# Substitutions in a nanobody designed against a plant metal-dependent hydrolase

The target was a metal-dependent protein hydrolase from Mesangiospermae, possibly a single domain of it.

Target sequence: LWQWKLHLFELEQELKTDPLTKYVLYEDERSKGWRVQAVSVAPDRFESRKALPEKWRGMRDDELSKETGIPGCVFIHMSGFIGGNKTYEGALEMARAALKC

Starting nanobody (the binder), numbered sequentially like the target: QVQLQESGGGLVQAGGSLRLSCAASGTTISNDDMGWYRQAPGKQREWVAGIFFLNQRMYADFVKGRFTISRDNAKNTVFLQMNSLKPEDTAVYYCNRITAETEENGDPWGKGTQVTVSS

Folding the sequences together gives this model.
């Protein structure tokens, strides 16, 4: 069951010119919210393939939702490595928006 | 009630190494998104490293390959191996979950562990 939390198939279809996965989506068991996590360039490297947009980093809640235009945003971490939305649909929209930046 | 206890700090000379531990009580932190943070006197707390879904690891730019985050789920513990320490790394080090709430609204912060790097 844990592999379907990644939900990467639709995002990769939108990136026809680059087959490499940029983001994984998963449910945080504690909060029941959804996370958008940047994938590293390699298993032993800390560099992201595509970090979340700098303009959103460190923002949270209503301010972030206004800035992104996406309802339910919770945060984007200052590292650009991870963000969150209250819903799967919102997290997917965040990933799609990040891919277009 | 969640409590996080950091340990393993101390005084070391520049170039030295320390291994920090973060043990949790009142909760299980296995498979959570966990982070290490640090705070020098008069400065704001800053993120150092994180371990995430599928054990992916991320580090702040200033780490530059010197630190390694890891965890042992059987011990309910997260570690930070710090090598090639510099005086600029002097700070109190804290661990916490990287949660939907900010560090201010998430799990309570522990007391931290002091790392002092002498030149």
């Amino acid at each position: 069951l844990w592999q379907w939390k990644l939900h990467l198939f639709e995002l990769e279809q939108e990136l026809k010119t680059d087959p490499l996965t940029k983001y994984v989506l998963y449910e945080d068991e504690r909060s029941k919210g959804w996370r958008v996590q940047a994938v590293s360039v390699a298993p032993d490297r800390f560099e992201s393939r595509k970090a979340l947009p700098e303009k959103w980093r460190g923002m949270r809640d209503d301010e972030l939702s206004k800035e992104t235009g996406i309802p339910g945003c919770v945060f984007i971490h200052m590292s650009g490595f991870i963000g969150g939305n209250k819903t799967y649909e919102g997290a997917l929209e965040m990933a799609r928006a990040a891919l277009k930046c | 009630q969640v409590q996080l206890q950091e340990s393993g700090g101390g005084l070391v000379q520049a170039g030295g190494s320390l291994r920090l531990s973060c043990a949790a009580s009142g909760t299980t932190i296995s498979n959570d998104d966990m982070g290490w943070y640090r705070q020098a006197p008069g400065k704001q707390r800053e993120w150092v490293a994180g371990i995430f879904f599928l054990n992916q690891r991320m580090y702040a730019d200033f780490v530059k390959g010197r630190f390694t985050i890891s965890r042992d789920n059987a011990k309910n513990t997260v570690f930070l191996q710090m090598n090639s320490l510099k005086p600029e790394d002097t700070a109190v080090y804290y661990c916490n979950r990287i949660t939907a709430e900010t560090e201010e609204n998430g799990d309570p912060w522990g007391k931290g562990t002091q790392v002092t790097v002498s030149s």

All structures and outcomes were computed by a predictive model, and none was measured experimentally.

## Methionine in place of Glu103

Methionine in place of Glu103, in CDR3, was predicted to be harmless. Glutamate had lacked a steady partner, whereas methionine lay against target His77. However, the pose shifted and hydrogen bonds to target Arg30 and Tyr26 disappeared, perhaps offsetting the gain. The starting design remained the parent, the running best on which each variant was built.

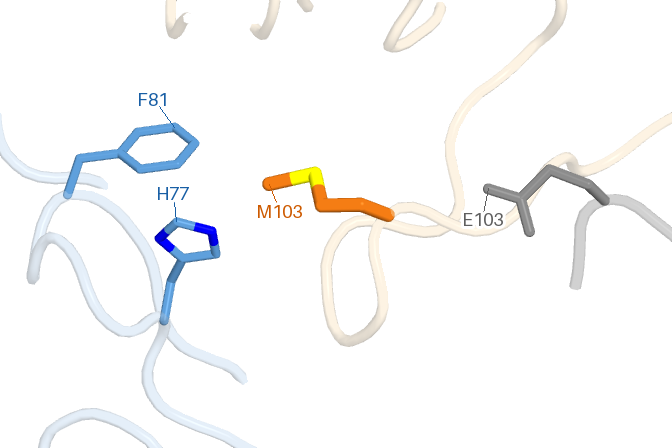
Methionine in place of Glu103 near target His77 and Phe81, with the old binder laid onto the new pose (old side chain gray, new orange, target residues blue). Throughout, dashed lines are the polar contacts of just the one model drawn; the description keeps to bonds found in a majority of the models.

## Isoleucine in place of Thr28 and Thr102

Isoleucine in place of both Thr28 (CDR1) and Thr102 (CDR3) left the modelled interface about as good as before. Neither residue at position 28 touched the target consistently. Ile102 kept threonine's contact with target Arg60, added a backbone hydrogen bond to it and reached target Phe75. These additions brought no evident benefit, and the parent was retained.

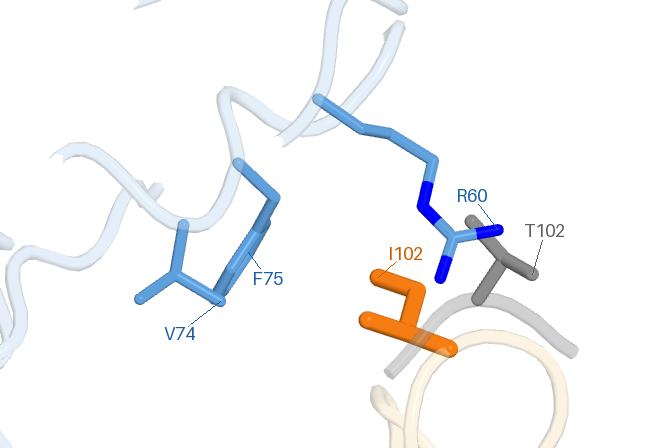
Isoleucine in place of Thr102, with target Arg60, Val74 and Phe75.

## Asparagine in place of Asp33, methionine in place of Arg97

With asparagine in place of Asp33 (CDR1) and methionine in place of Arg97 (CDR3), the nanobody was predicted to bind better. Asn33 preserved a hydrogen bond to target Tyr26 but gave up the salt bridge to target Arg35. Met97 rested against target Arg30 as arginine had, without bringing two positive charges together. Relief of that repulsion may have helped, although neither substitution was tested alone. This variant became the parent.

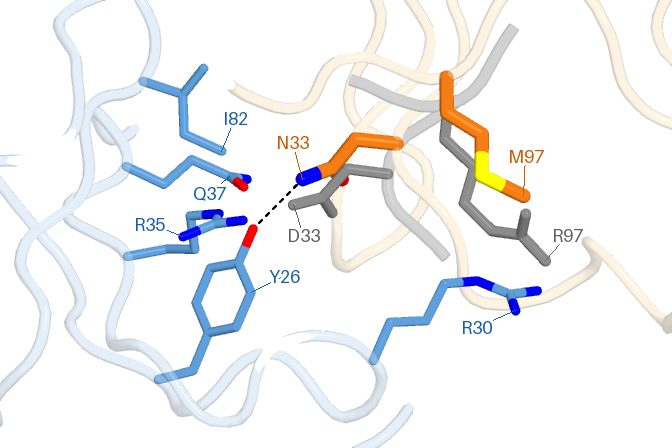
Asparagine in place of Asp33 and methionine in place of Arg97, with target Tyr26, Arg30 and Arg35.

## Aspartate in place of Phe53, isoleucine in place of Glu103

Aspartate in place of Phe53 (CDR2), together with isoleucine in place of Glu103, made binding far less likely by the model. In the parent, Phe53 had leaned on target Tyr26 and made a backbone hydrogen bond to target Gln37, while Glu103 had a backbone hydrogen bond with target Arg60. The variant could not be placed reliably, so the cause remained unresolved, and it was discarded.

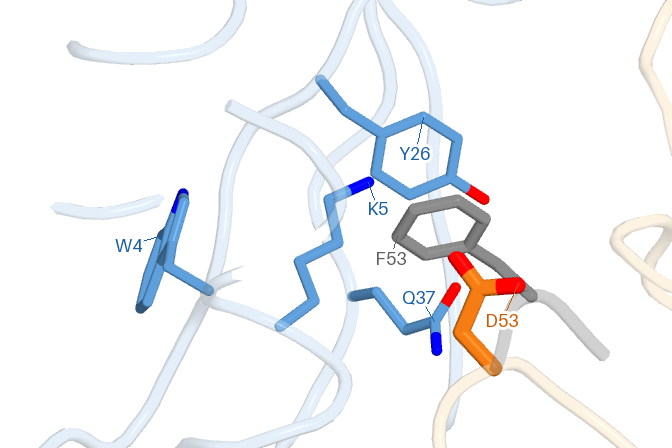
Aspartate in place of Phe53, with target Trp4, Lys5, Tyr26 and Gln37.

## Tyrosine in place of Asp32, isoleucine in place of Phe53

Tyrosine in place of Asp32 (CDR1) and isoleucine in place of Phe53 were together predicted to be very harmful. Again no dependable binding arrangement emerged. Tyrosine could not supply Asp32's salt bridge to target Arg30, and branched isoleucine may have fitted poorly beside target Tyr26. Neither substitution was kept.

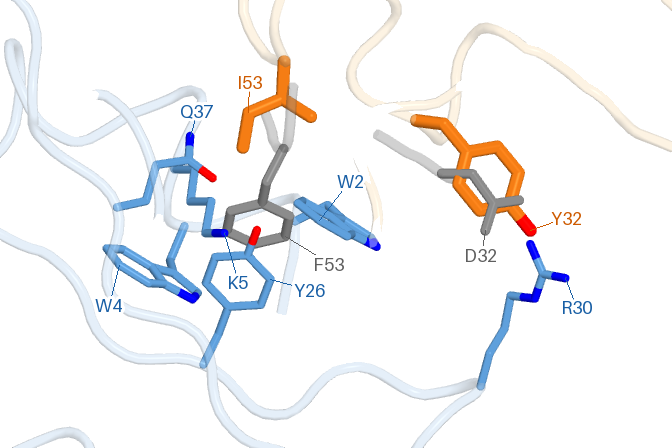
Tyrosine in place of Asp32 and isoleucine in place of Phe53, with target Tyr26, Arg30 and Gln37.

## Tyrosine in place of Thr27, glutamine in place of Phe53

The modelled interface deteriorated with tyrosine in place of Thr27 (CDR1) and glutamine in place of Phe53. Gln53 maintained phenylalanine's contacts with target Tyr26 and Gln37. Thr27 had only grazed target Arg30, but Tyr27 found no lasting partner, and the neighboring Thr28 lost its backbone hydrogen bond to that arginine. A disturbed CDR1 was thus one possible cause. The parent stayed unchanged.

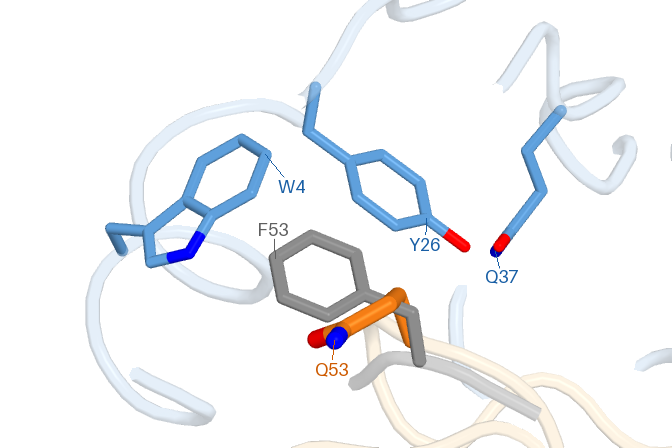
Glutamine in place of Phe53, with target Trp4, Tyr26 and Gln37.

## Aspartate in place of Met97

Aspartate in place of Met97 was predicted to destabilize the complex. Despite its complementary charge, the short side chain hardly reached target Arg30 and formed no salt bridge. The bond from binder Thr28 to that arginine was also lost. The position appeared to favor a long, neutral side chain, and methionine was retained.

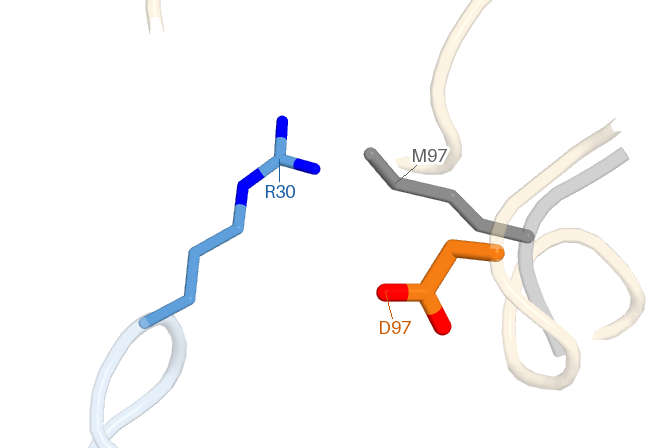
Aspartate in place of Met97, with target Arg30.

## Methionine in place of Gln56

The variant with methionine in place of Gln56, in CDR2, was predicted to bind better. Glutamine had touched only target Phe81, whereas methionine also met target Val39 and Lys5. A flexible, nonpolar side chain probably suited the hydrophobic valine and phenylalanine better than an amide did. Met56 was carried forward.

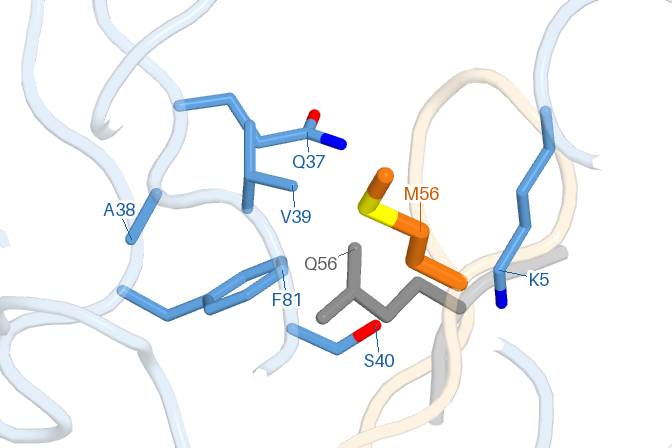
Methionine in place of Gln56, with target Lys5, Val39 and Phe81.

## Proline in place of Ala100, methionine in place of Glu103

Proline in place of Ala100 and methionine in place of Glu103, both in CDR3, improved the modelled interface. Pro100 reproduced alanine's contacts with target Val74 and Phe75 and its backbone hydrogen bond to target Arg60. Met103 traded a hydrogen bond to target His77 for packing across target Gly58, Arg60, Phe75, Ile76 and His77. Since Met103 alone had been neutral in the starting design, its value may have depended on proline stiffening the loop or on the intervening substitutions. Both entered the parent.

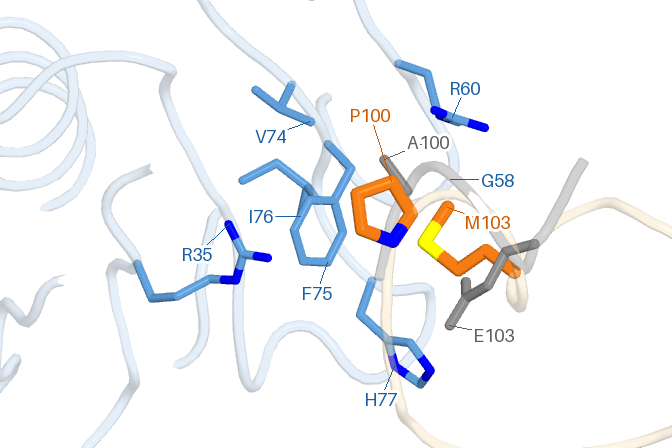
Proline in place of Ala100 and methionine in place of Glu103, with target Gly58, Arg60 and Val74 through His77.

## Glutamine in place of Phe53, tryptophan in place of Met58

Glutamine in place of Phe53, combined with tryptophan in place of Met58 (CDR2), was predicted to stabilize the complex. Gln53 again preserved phenylalanine's contacts. Met58 had touched target Phe46 and Phe81; the larger indole also covered target Glu47, Ser48 and Ser79 and hydrogen-bonded to the Ser79 backbone. Tryptophan was the more plausible contributor, though it was not tested alone. Both substitutions were adopted.

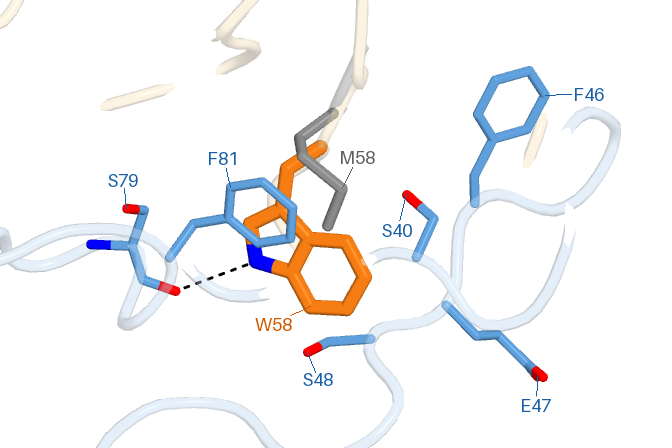
Tryptophan in place of Met58, with target Phe46, Glu47, Ser48, Ser79 and Phe81.

## Tyrosine in place of Leu54, methionine in place of Trp58

With tyrosine in place of Leu54 (CDR2) and methionine in place of Trp58, the nanobody was predicted to bind much worse. Tyr54 extended leucine's contact with target Val24 to target Leu1, Lys5 and Tyr26. Met58, however, lost both the packing and the hydrogen bond at target Ser79, and binder Met56 left target Phe81. Added contacts at one site apparently failed to compensate for losses elsewhere, and the parent was kept.

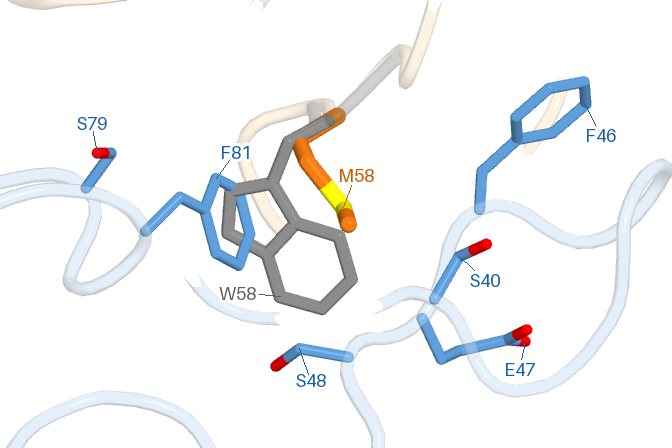
Methionine in place of Trp58, with target Phe46, Ser48, Ser79 and Phe81.

## Glutamine in place of Met56, methionine in place of Trp58

Restoring glutamine in place of Met56 and methionine in place of Trp58 made the variant less likely to bind, by the model. Gln56 gained hydrogen bonds to target Ser40 but lost target Phe81, and Met58 no longer reached target Phe46, Glu47 or Ser79. The new polar bonds seemed a poor exchange for this packing, and the variant was set aside.

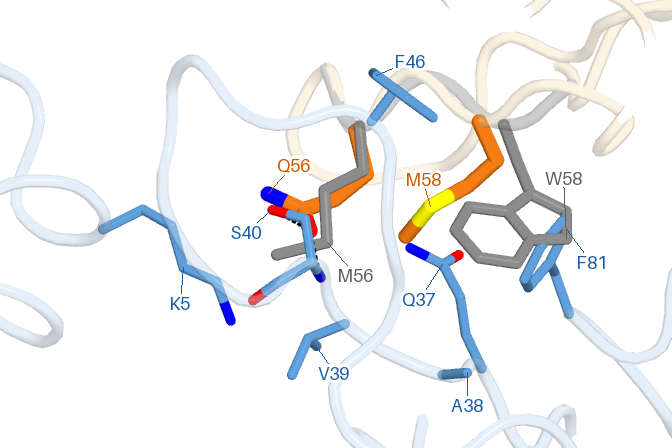
Glutamine in place of Met56 and methionine in place of Trp58, with target Val39, Ser40, Phe46 and Phe81.

## Asparagine in place of Met56

Asparagine in place of Met56 was predicted to be very harmful. The short amide only brushed target Gln37, Val39 and Ser40, giving up methionine's packing against target Val39 and Phe81. Binder Trp58 also lost its hold on target Ser79. As with the glutamine comparison, this suggested a need for nonpolar reach, and Met56 stayed.

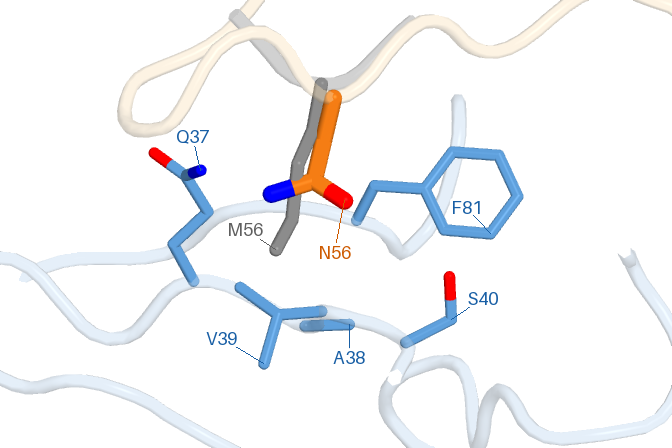
Asparagine in place of Met56, with target Gln37, Val39, Ser40 and Phe81.

## Glutamate in place of Leu54, methionine in place of Ile98

The modelled interface deteriorated sharply with glutamate in place of Leu54 and methionine in place of Ile98 (CDR3). Met98 touched target His77 as isoleucine had, but Glu54 abandoned target Val24, and binder Phe52 and Gln53 lost packing too. A charge beside the hydrophobic valine may have unsettled CDR2, although a role for Met98 could not be excluded. Neither was retained.

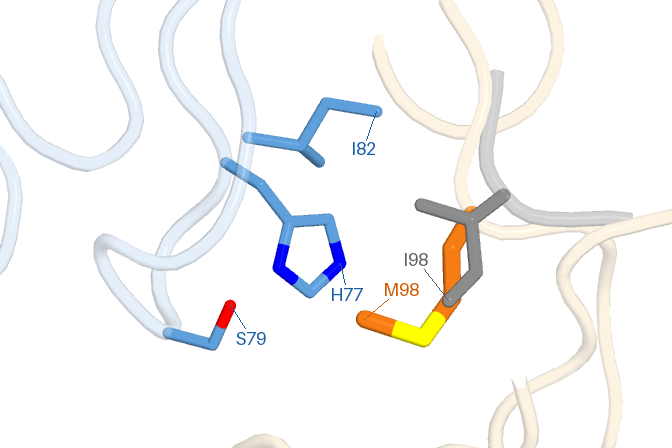
Methionine in place of Ile98, with target His77, Ser79 and Ile82.

## Methionine in place of Arg57, arginine in place of Trp58

Methionine in place of Arg57 (CDR2) and arginine in place of Trp58 were together predicted to destabilize the complex greatly. Met57 preserved the contact with target Phe46. Arg58 still touched target Phe46 and Phe81 and hydrogen-bonded to the Phe46 backbone and Ser48, but lost Glu47 and Ser79. A slender, charged side chain probably could not replace the broad indole. The parent was unchanged.

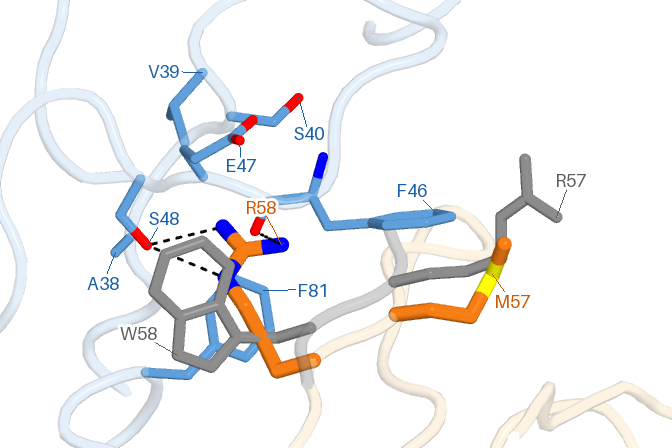
Methionine in place of Arg57 and arginine in place of Trp58, with target Phe46, Glu47, Ser48 and Phe81.

## Threonine in place of Gln53

The variant with threonine in place of Gln53 was predicted to bind far worse. Local contacts did not explain this, because those with target Tyr26 and Gln37 persisted. Farther along CDR2, Met56 lost target Phe81 and Trp58 lost target Ser79, suggesting that branching near the backbone had altered the loop's seating. Gln53 was kept.

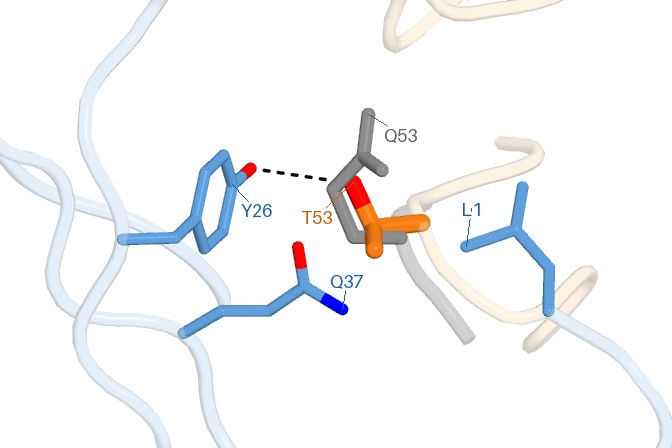
Threonine in place of Gln53, with target Leu1, Tyr26 and Gln37.

## Glutamate in place of Asn31, tyrosine in place of Ile98

By the model, binding became much less likely with glutamate in place of Asn31 (CDR1) and tyrosine in place of Ile98. Position 31 had no steady partner before or after. Tyr98 kept target His77 and added target Ile82, but binder Met56 and Trp58 again lost target Phe81 and Ser79, respectively. The bulky ring may have displaced CDR2. The variant was discarded.

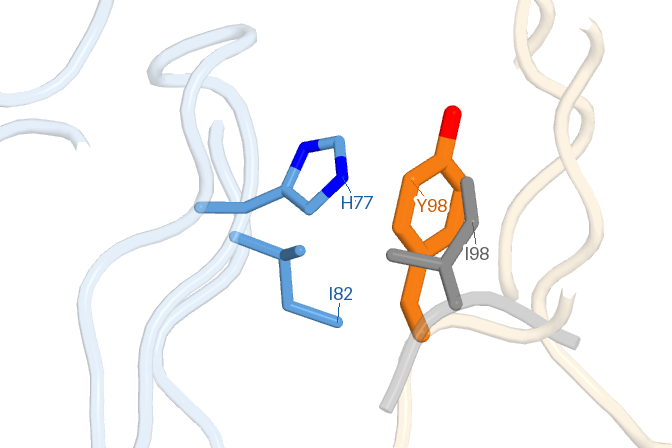
Tyrosine in place of Ile98, with target His77 and Ile82.

## Proline in place of Phe52, aspartate in place of Glu104

Proline in place of Phe52 (CDR2) and aspartate in place of Glu104 (CDR3) were predicted to be strongly harmful in combination. Phe52 had nestled against target Gln37, Phe81 and Ile82; proline only skimmed Gln37, and binder Gln53 lost its backbone hydrogen bond. Asp104 kept the salt bridge to target Arg60 but approached the similarly charged target Asp61. Either change could have contributed, and neither was kept.

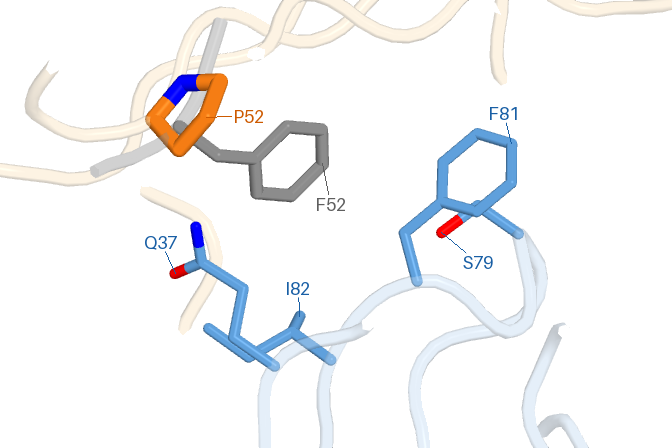
Proline in place of Phe52, with target Gln37, Ser79, Phe81 and Ile82.

## The resulting design and the target's preferences

The best design carried the substitutions Asn33, Gln53, Met56, Trp58, Met97, Pro100 and Met103. It was predicted to bind far better than the starting nanobody, with moderate confidence in the modelled interface.

Final sequence: QVQLQESGGGLVQAGGSLRLSCAASGTTISNDNMGWYRQAPGKQREWVAGIFQLNMRWYADFVKGRFTISRDNAKNTVFLQMNSLKPEDTAVYYCNMITPETMENGDPWGKGTQVTVSS

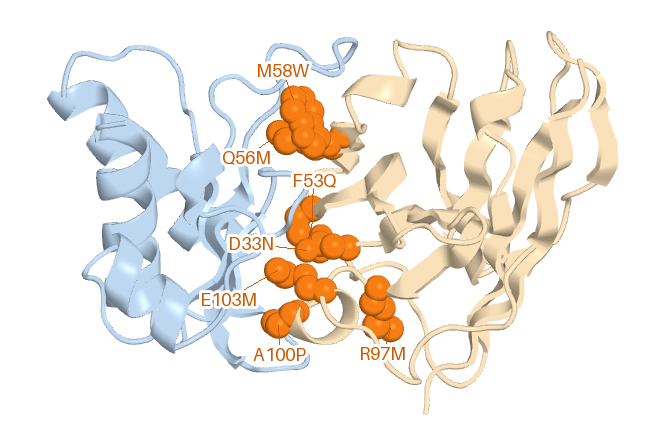
The final complex, with the target pale blue, the binder pale orange and side chains that differ from the start as orange spheres.

The predictions favored large hydrophobic CDR2 side chains around target Phe81: Phe52 reaching target Ile82, Met56 reaching target Val39, and Trp58 spanning target Phe46 to Ser79. Binder Leu54 covered target Val24, and position 53 accepted phenylalanine or glutamine beside target Tyr26.

In CDR3, the favored design set Ile98, Pro100 and Met103 against the target surface from Val74 to Met78. Target Arg30 was met by neutral Met97 and acidic Asp32, and target Arg60 by Glu104, also acidic.

As single substitutions, the predictions disfavored threonine at binder position 53, asparagine at 56 and aspartate at 97. Paired substitutions argued more tentatively against replacing Phe52, Leu54, Trp58 or Ile98, and against gaining new contacts at the expense of CDR2 packing around target Ser79 and Phe81.